# Reading a Nanobody Interface on a KOW Domain, One Mutation at a Time

Our target today is a KOW domain-containing protein from an Acidobacteriota bacterium, and our binder is a nanobody, the single-domain antibody fragment. Let me put up both sequences first.

Target sequence: MDDELQEKQQRRKPQVFRLGDTVRVLYGPFGSFTGKIEGINQAKSLVKVKVAIFGRDKPLKLNFRAVEKVSDP

Starting nanobody: QVQLQESGGGLVQPGGSLRLSCAASGSSISDLVVGWYRQDPGKGRELVALILTDGDTFYAGSVKGRFTISRDNAKNTVYLEMSSLKPEDTAVYYCNAGLITSSQLIESFWGQGTQVTVSS

A model of the two together, with the target as the first chain:
């Protein structure tokens, strides 16, 4: 059933993002880091996320497709 | 498409220094977030240093104060300068780069790895 994995990056479920939601970064050197949404730009499909990296917070602007909402802790 | 080539590994004595290079092609290094990872045999890869597109840097606690990540845009290369090396730093070191231009971080690229051995 590898077809599901192949399509994962090309087609994603719609997500509704709200301020304060926790998201995980899906790709790149940030993989596995999480952060809280501090801003949302629906027109550009961007979220501003405060990501904790080795104990330091860093605000990053990420496309909706580069993040995934996580369950409330 | 971005390609990464690591170099600079080798055998050094404890307390020694090495400089690893991660040369990029296919994109400007200024558009990439770059991390150095290392991997012991039989284990997963561990992020040790990270440099963001704005130049900010982050280090794992086990290497902070001994390793320095930097970027030279003119040479399209990211470096990992390692000092005060310990036998525990022995690993294959990989660079990983994420392209985040156009508000999409949907690609990452790995280099081939370079061996660092810290031994008597």
């Amino acid at each position: 059933m590898d077809d599901e994995l192949q399509e994962k990056q090309q087609r994603r479920k719609p997500q509704v993002f709200r301020l304060g939601d926790t998201v995980r970064v899906l790709y790149g050197p940030f993989g596995s880091f999480t952060g809280k949404i501090e801003g949302i730009n629906q027109a550009k499909s961007l979220v501003k996320v405060k990501v904790a990296i080795f104990g330091r917070d860093k605000p990053l602007k990420l496309n909706f497709r580069a993040v995934e909402k996580v369950s409330d802790p | 498409q971005v390609q990464l080539q690591e170099s600079g590994g080798g055998l050094v004595q404890p307390g020694g220094s090495l400089r690893l290079s991660c040369a990029a092609s296919g994109s400007s290094i200024s558009d990439l977030v770059v991390g150095w990872y290392r991997q012991d045999p039989g284990k997963g890869r561990e992020l040790v240093a990270l440099i963001l597109t704005d130049g900010d840097t982050f280090y794992a606690g086990s290497v902070k104060g001994r390793f320095t990540i930097s970027r030279d845009n003119a040479k399209n290369t990211v470096y990992l300068e390692m000092s005060s090396l310990k036998p525990e730093d022995t690993a294959v070191y990989y660079c990983n780069a994420g392209l985040i231009t156009s508000s999409q971080l949907i690609e990452s690229f790995w280099g081939q790895g370079t061996q660092v051995t810290v031994s008597s």

Numbering simply runs along each chain as shown, so it is not a standard antibody scheme. Every structure and every effect on binding in this talk is a computer prediction; nothing here has been measured.

Now the site. On the target, a loop carries Tyr27, Gly28, Pro29, Phe30 and Phe33, with Phe54 in another loop close by. Strand residues Ile53, Arg56 and Lys58 complete the surface. So the nanobody faces a greasy, aromatic patch beside a positively charged one.

The starting design addresses both. In CDR1, Val33 rests on Pro29 and Phe30. In CDR2, Leu50, Leu52 and Phe58 supply hydrophobic contacts, while Asp54 and Asp56 form salt bridges with the basic residues. CDR3 reaches Tyr27 through Leu105 and Ile106. From the framework, the Tyr37 side chain hydrogen-bonds to the backbone of Pro29, and Leu47 and Ala60 sit against Phe54.

Each step changes the best design so far, which I'll call the incumbent. As each mutation appears, try to guess its effect.

## Step 1: V33F

In CDR1, V33F swaps a small hydrophobic side chain for a large aromatic one. Predicted affinity rises, and the mutant becomes the incumbent. Val33 lies against the target's Pro29 and Phe30, and Phe33 keeps both neighbours, although Leu52 gives up its contact with Phe30. A plausible reason is size: the larger aromatic ring offers more hydrophobic surface to the same two residues.

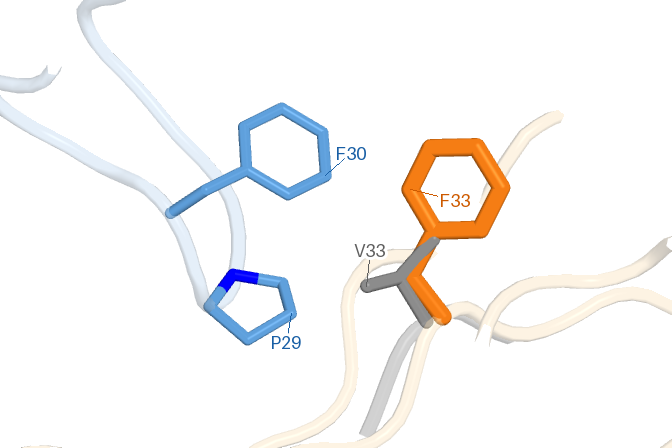
V33F in close-up, with the old side chain in gray, the new one in orange and the target's Pro29 and Phe30 in blue. Here and below, any dashes link polar atoms that lie close in one sampled model; some don't hold up in repeat predictions, and the text doesn't count them.

## Step 2: N96A, I100V and Q104V

Three CDR3 mutations arrive together: N96A, I100V and Q104V. Together they are predicted to be highly advantageous, and the triple mutant takes over as the incumbent. Asn96 only grazes Gly28 and Pro29, whereas Ala96 settles against Pro29. Position 100 has no lasting target contact before or after. Gln104 touches Leu46; Val104 reaches Leu46, Lys61 and Leu62. The whole pose shifts too, and Leu105 gains a backbone hydrogen bond to Tyr27. Replacing polar side chains with hydrophobic ones probably suits this surface, but the three contributions can't be separated.

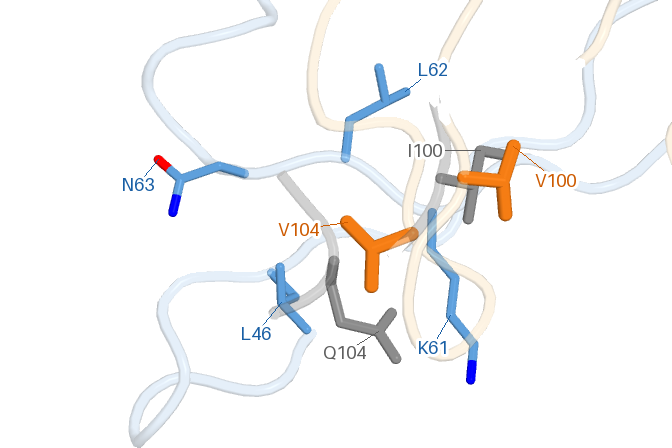
Q104V and I100V in close-up, the old binder laid onto the new pose, with target residues Leu46, Lys61, Leu62 and Asn63.

## Step 3: D54L and S103G

Here D54L in CDR2 is paired with S103G in CDR3. Predicted affinity falls, so the incumbent stays. Asp54 holds a salt bridge with the target's Lys58; Leu54 has no steady partner at all. Residue 103 brushes Lys61 either way. Elsewhere, Asp56 loses its salt bridge with Arg56, and Leu105 loses its backbone hydrogen bond to Tyr27. The likely cost is the loss of a negative charge facing a basic patch, though this pair alone doesn't prove it.

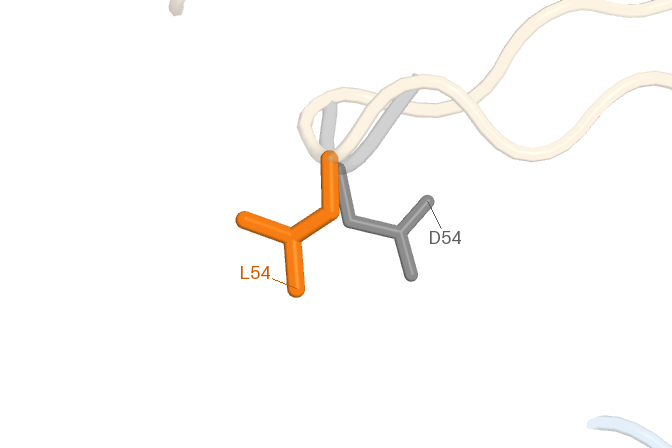
D54L in close-up, the old binder laid onto the new pose, with no target residue near enough to be drawn.

## Step 4: D54Y, I106F and E107I

This step combines D54Y in CDR2 with I106F and E107I in CDR3. The combination is predicted to be severely damaging, and the incumbent is kept. Before the change, Asp54 pairs with Lys58, Ile106 makes a backbone hydrogen bond to Tyr27, and Glu107 touches Tyr27 lightly. Afterwards the model can't place the binder reliably, so there are no new contacts to interpret. Losing the acidic group at 54 may contribute, but the blame can't be divided among the three.

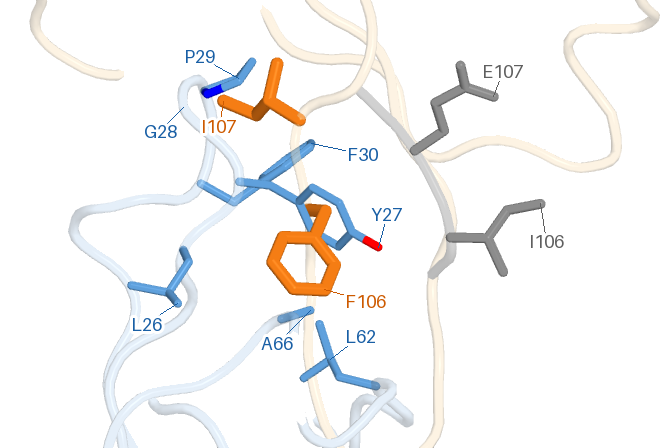
I106F and E107I in close-up, the variant laid onto the earlier design's pose, with target residues including Tyr27, Pro29, Phe30 and Leu62.

## Step 5: F33L and E107F

We return to CDR1 with F33L, accompanied by E107F in CDR3. The predicted effect is strongly negative, and the incumbent remains. Phe33 now sits against Phe30 and Leu60 of the target; Leu33 retains Phe30 but loses Leu60. At 107, the light touch on Tyr27 disappears, and nearby Leu105 lets go of Phe30. Leucine is hydrophobic but not aromatic, so lost ring contact could explain part of the drop. E107F may account for the rest.

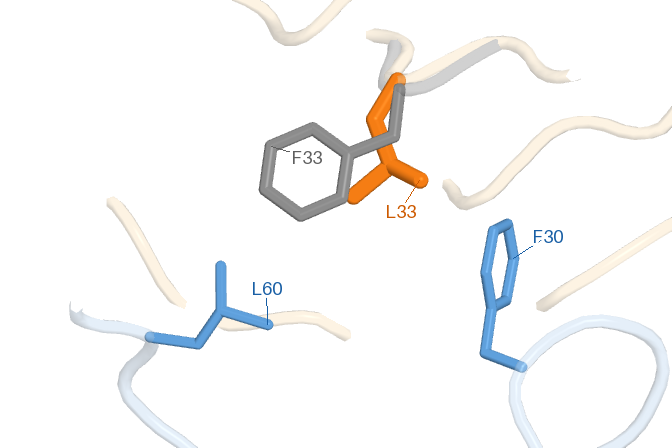
F33L in close-up, with target residues Phe30 and Leu60.

## Step 6: T101I and E107D

Both mutations are in CDR3: T101I, and E107D, which shortens an acidic side chain while keeping its charge. The pair is predicted to be beneficial and becomes the incumbent. The contacts don't tell us why. Residue 101 has no steady target contact in either version, and residue 107 touches Tyr27 only lightly in both. Leu105 even loses its backbone hydrogen bond to Tyr27. We should accept the gain as a prediction and leave its cause open.

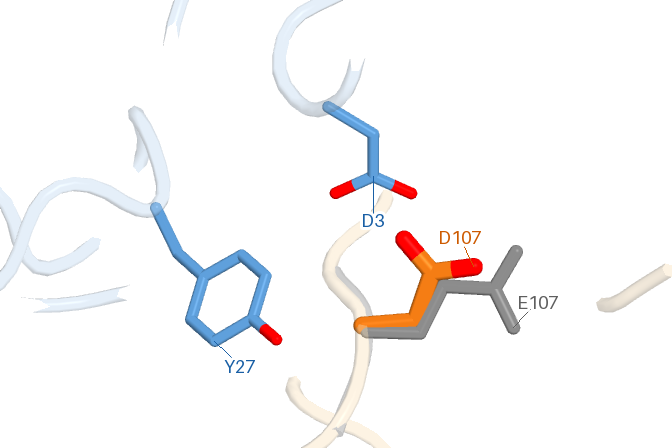
E107D in close-up, with target residues Asp3 and Tyr27.

## Step 7: L50Q

A single mutation now, in CDR2: L50Q. It is predicted to be deleterious, so the incumbent holds. Leu50 nestles against Phe33 and Ile53 of the target. Gln50 manages only light contact with Phe30 and Phe33, and Leu52's new contact with Ile53 doesn't rescue the design. The probable reason is polarity: glutamine's amide is a poor match for aromatic and aliphatic neighbours.

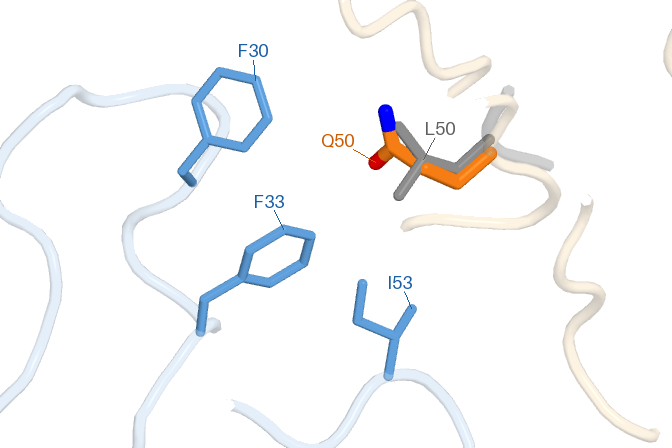
L50Q in close-up, with target residues Phe30, Phe33 and Ile53.

## Step 8: F58D

F58D, at the far end of CDR2, puts an acid where an aromatic ring was, facing two basic residues. Predicted affinity falls, and the incumbent stays. Phe58 lies across Ile53, Arg56 and Lys58. Asp58 does form salt bridges with Arg56 and Lys58, but it gives up Ile53, and Leu50 moves off Phe33 and Ile53 onto Pro29 and Phe30. The new charge pairs apparently don't repay the lost hydrophobic contact.

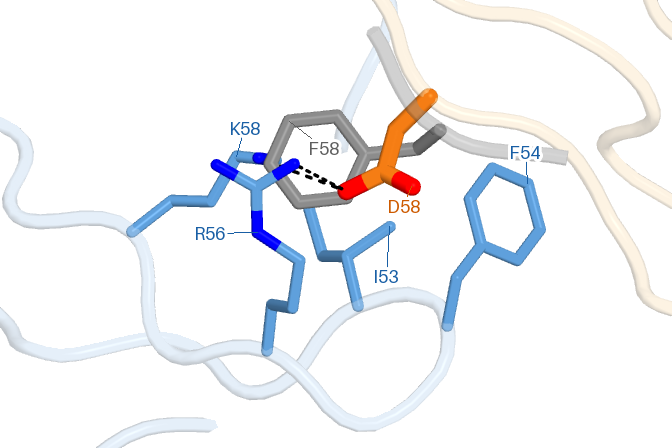
F58D in close-up, with target residues Ile53, Phe54, Arg56 and Lys58.

## Step 9: L52Y and F58D

F58D returns, this time with L52Y, also in CDR2. Together they are predicted to be badly damaging, and the incumbent is unchanged. Tyr52 keeps Leu52's contact with Lys58 and adds Phe30. Asp58 pairs with Arg56 but not Lys58, while Asp54 loses its own salt bridge with Lys58. Since F58D is unfavorable alone, it probably carries some of this cost. The larger drop hints that L52Y offers no remedy.

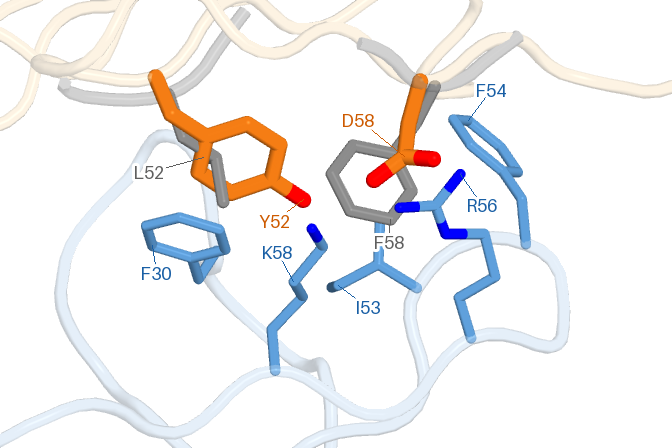
F58D and L52Y in close-up, with target residues Phe30, Ile53, Phe54, Arg56 and Lys58.

## Step 10: F33Y

At CDR1 position 33, F33Y keeps the ring and adds a hydroxyl. The predicted effect is negative, and the incumbent survives. Tyr33 stays on Phe30 and picks up Pro29, but loses Leu60. Around it, Leu50 leaves Phe33, and Ile106 loses its backbone hydrogen bond to Tyr27. An added polar group may sit poorly in these hydrophobic surroundings, so an aromatic ring alone does not seem to be enough.

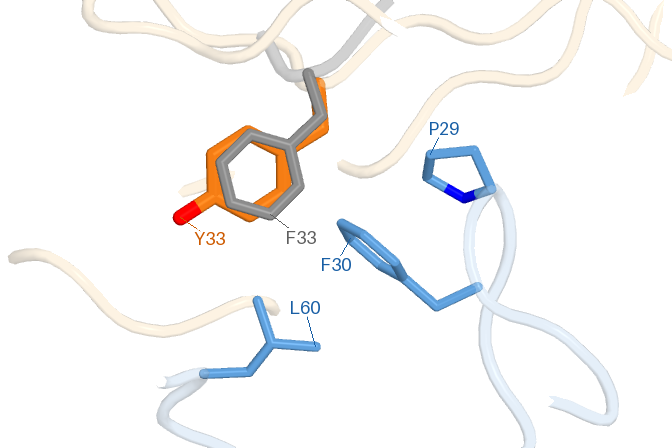
F33Y in close-up, with target residues Pro29, Phe30 and Leu60.

## Step 11: D56S, F58D and I106L

Two CDR2 mutations, D56S and F58D, join I106L in CDR3. Predicted affinity falls sharply, and the incumbent stands. Asp56 has salt bridges with Arg56 and Lys58; Ser56 has no steady contact. Asp58 makes salt bridges with the same two residues, yet the Asp54 salt bridge and the Thr57 backbone hydrogen bond to Arg56 both vanish. Leu106 merely grazes Tyr27. Moving an acid from 56 to 58 seems a poor trade, although I106L may add to the loss.

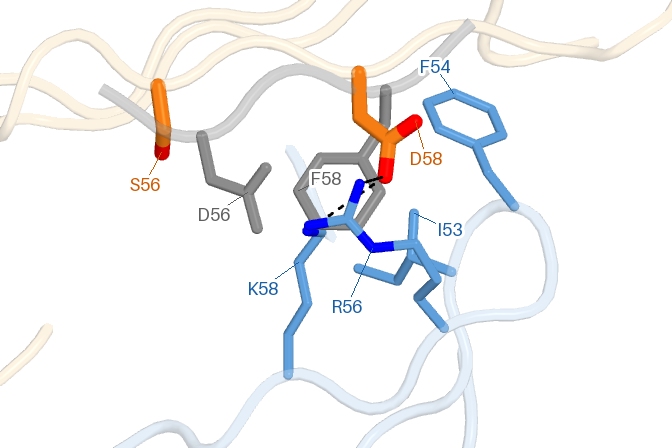
F58D and D56S in close-up, with target residues Ile53, Phe54, Arg56 and Lys58.

## Step 12: S103G

S103G, seen earlier in a pair, now stands alone in CDR3. It is predicted to be neutral, and the incumbent is retained. Serine and glycine both make only slight contact with Lys61, so little appears to depend on this side chain. That also points back to D54L as the likelier culprit in step 3, with the caution that the incumbent has changed since then.

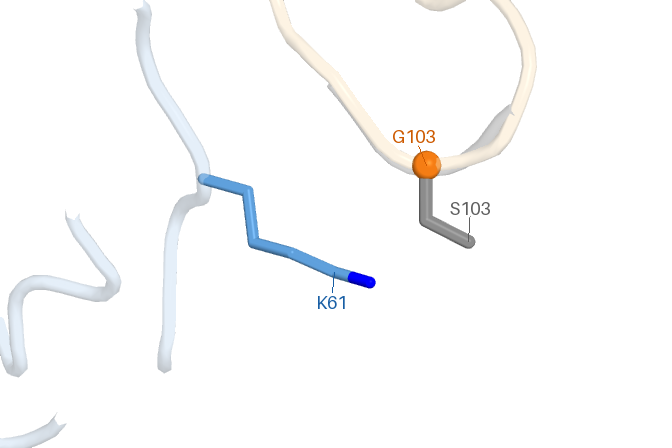
S103G in close-up, with the target's Lys61.

## Step 13: A96F and G98S

Two small CDR3 residues grow: A96F and G98S. The pair is predicted to be strongly deleterious, leaving the incumbent in place. Phe96 still meets Pro29, as Ala96 does, and Ser98 gains contact with Pro29. Meanwhile Leu50 leaves Phe33, Asp56 loses packing against Lys58, and Ser108 leaves Tyr27. Added bulk may be disturbing its neighbours, but we can't say which mutation matters more.

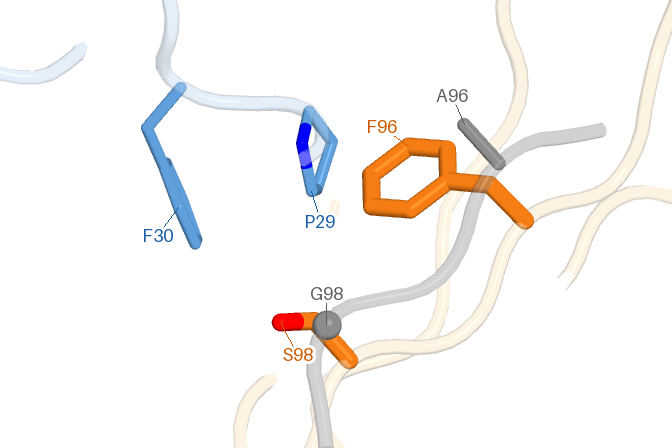
A96F and G98S in close-up, with target residues Pro29 and Phe30.

## Step 14: L52A, G98L and L105M

L52A trims CDR2, while G98L and L105M alter CDR3. Predicted affinity drops, and the incumbent stays. Ala52 scarcely reaches Lys58, which Leu52 contacts well. Leu98 gains Phe30, and Met105 adds Val25 while keeping Tyr27, Leu62 and the backbone hydrogen bond with Lys61. Val104, however, loses Leu62. The shortened side chain at 52 is one possible cause, but the contacts are mixed and the three mutations remain entangled.

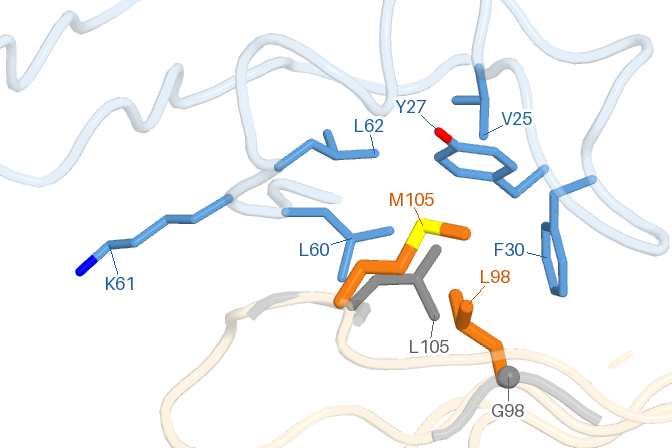
L105M and G98L in close-up, with target residues including Val25, Tyr27, Phe30, Lys61 and Leu62.

## Step 15: D31K, F58D and L105P

This set spans all three loops: D31K in CDR1, F58D in CDR2 and L105P in CDR3. It is predicted to be very damaging, and the incumbent is untouched. Asp31 has no steady contact to lose, but Phe58 covers Ile53, Arg56 and Lys58, and Leu105 holds Tyr27, Leu62 and a backbone hydrogen bond with Lys61. The variant has no trustworthy pose, so its contacts can't be compared. F58D is unfavorable alone and probably contributes here.

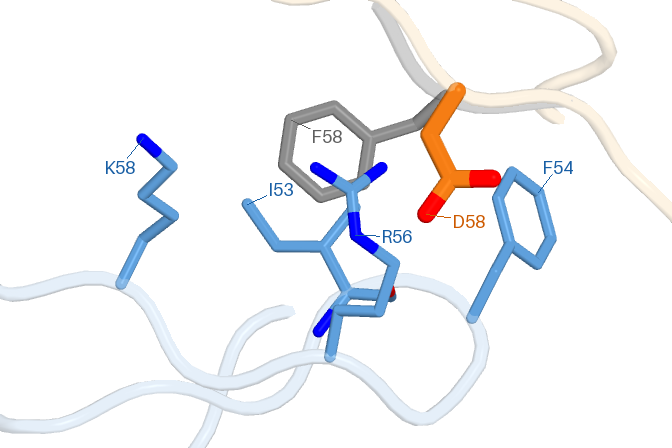
F58D in close-up, the variant laid onto the earlier design's pose, with target residues Ile53, Phe54, Arg56 and Lys58.

## Step 16: S108D

S108D introduces an acid late in CDR3. The predicted effect is heavily negative, and the incumbent holds. Ser108 fits against Tyr27, Pro29 and Phe30. Asp108 keeps Tyr27, and its side chain gains a hydrogen bond to the backbone of Gly28, but Pro29 and Phe30 are lost, and Trp110 also leaves Pro29. A charged group is probably unwelcome beside such hydrophobic residues.

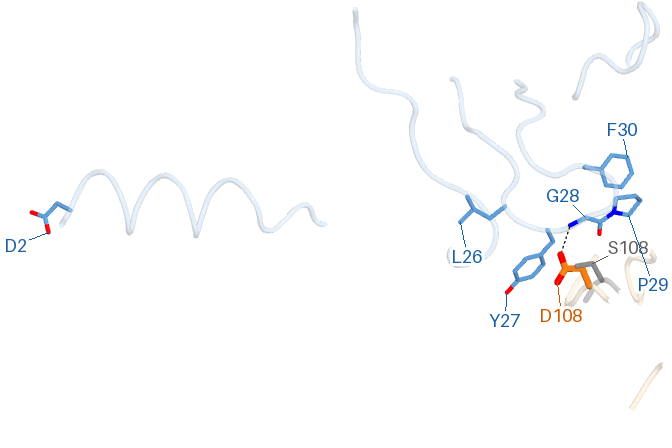
S108D in close-up, with target residues including Tyr27, Gly28, Pro29 and Phe30.

## The design we end with

The best design is the incumbent from step 6. It carries V33F, N96A, I100V, T101I, Q104V and E107D, and its predicted affinity is far higher than the starting design's.

Final nanobody: QVQLQESGGGLVQPGGSLRLSCAASGSSISDLFVGWYRQDPGKGRELVALILTDGDTFYAGSVKGRFTISRDNAKNTVYLEMSSLKPEDTAVYYCAAGLVISSVLIDSFWGQGTQVTVSS

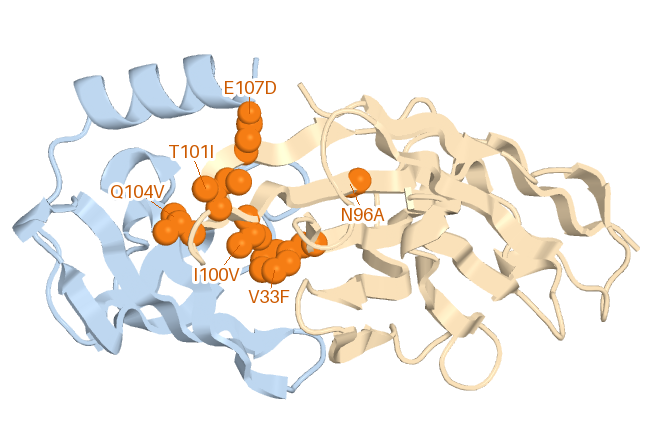
The whole final complex, target in pale blue and binder in pale orange, with the side chains that differ from the start as orange spheres.

## What this target wants from a binder

The predictions favor a hydrophobic core flanked by acids. At position 33, phenylalanine does better than valine or tyrosine; leucine also fares badly, though only alongside E107F. Position 50 wants a hydrophobic side chain such as leucine, against Phe33 and Ile53. Position 58 wants its phenylalanine: aspartate is unfavorable alone and in every combination tried, despite its salt bridges.

Acids belong at 54 and 56, facing Arg56 and Lys58. The case for 54 is fairly good, while that for 56 rests on one triple mutant. Leucine at 52 looks worth keeping, again on combined evidence only.

In CDR3, a small residue at 96 and a hydrophobic one at 104 appear helpful, though neither was tested alone. Keep serine at 108, where aspartate costs a great deal. Position 103 is tolerant. Leu105 and Ile106 contact Tyr27, but their replacements were never isolated. The framework contacts from Tyr37, Leu47, Ala60 and Trp110 were not mutated, so leaving them alone is the cautious choice.

Above all, avoid putting polar or charged groups against the greasy patch, and don't assume that a new salt bridge will pay for lost hydrophobic contact.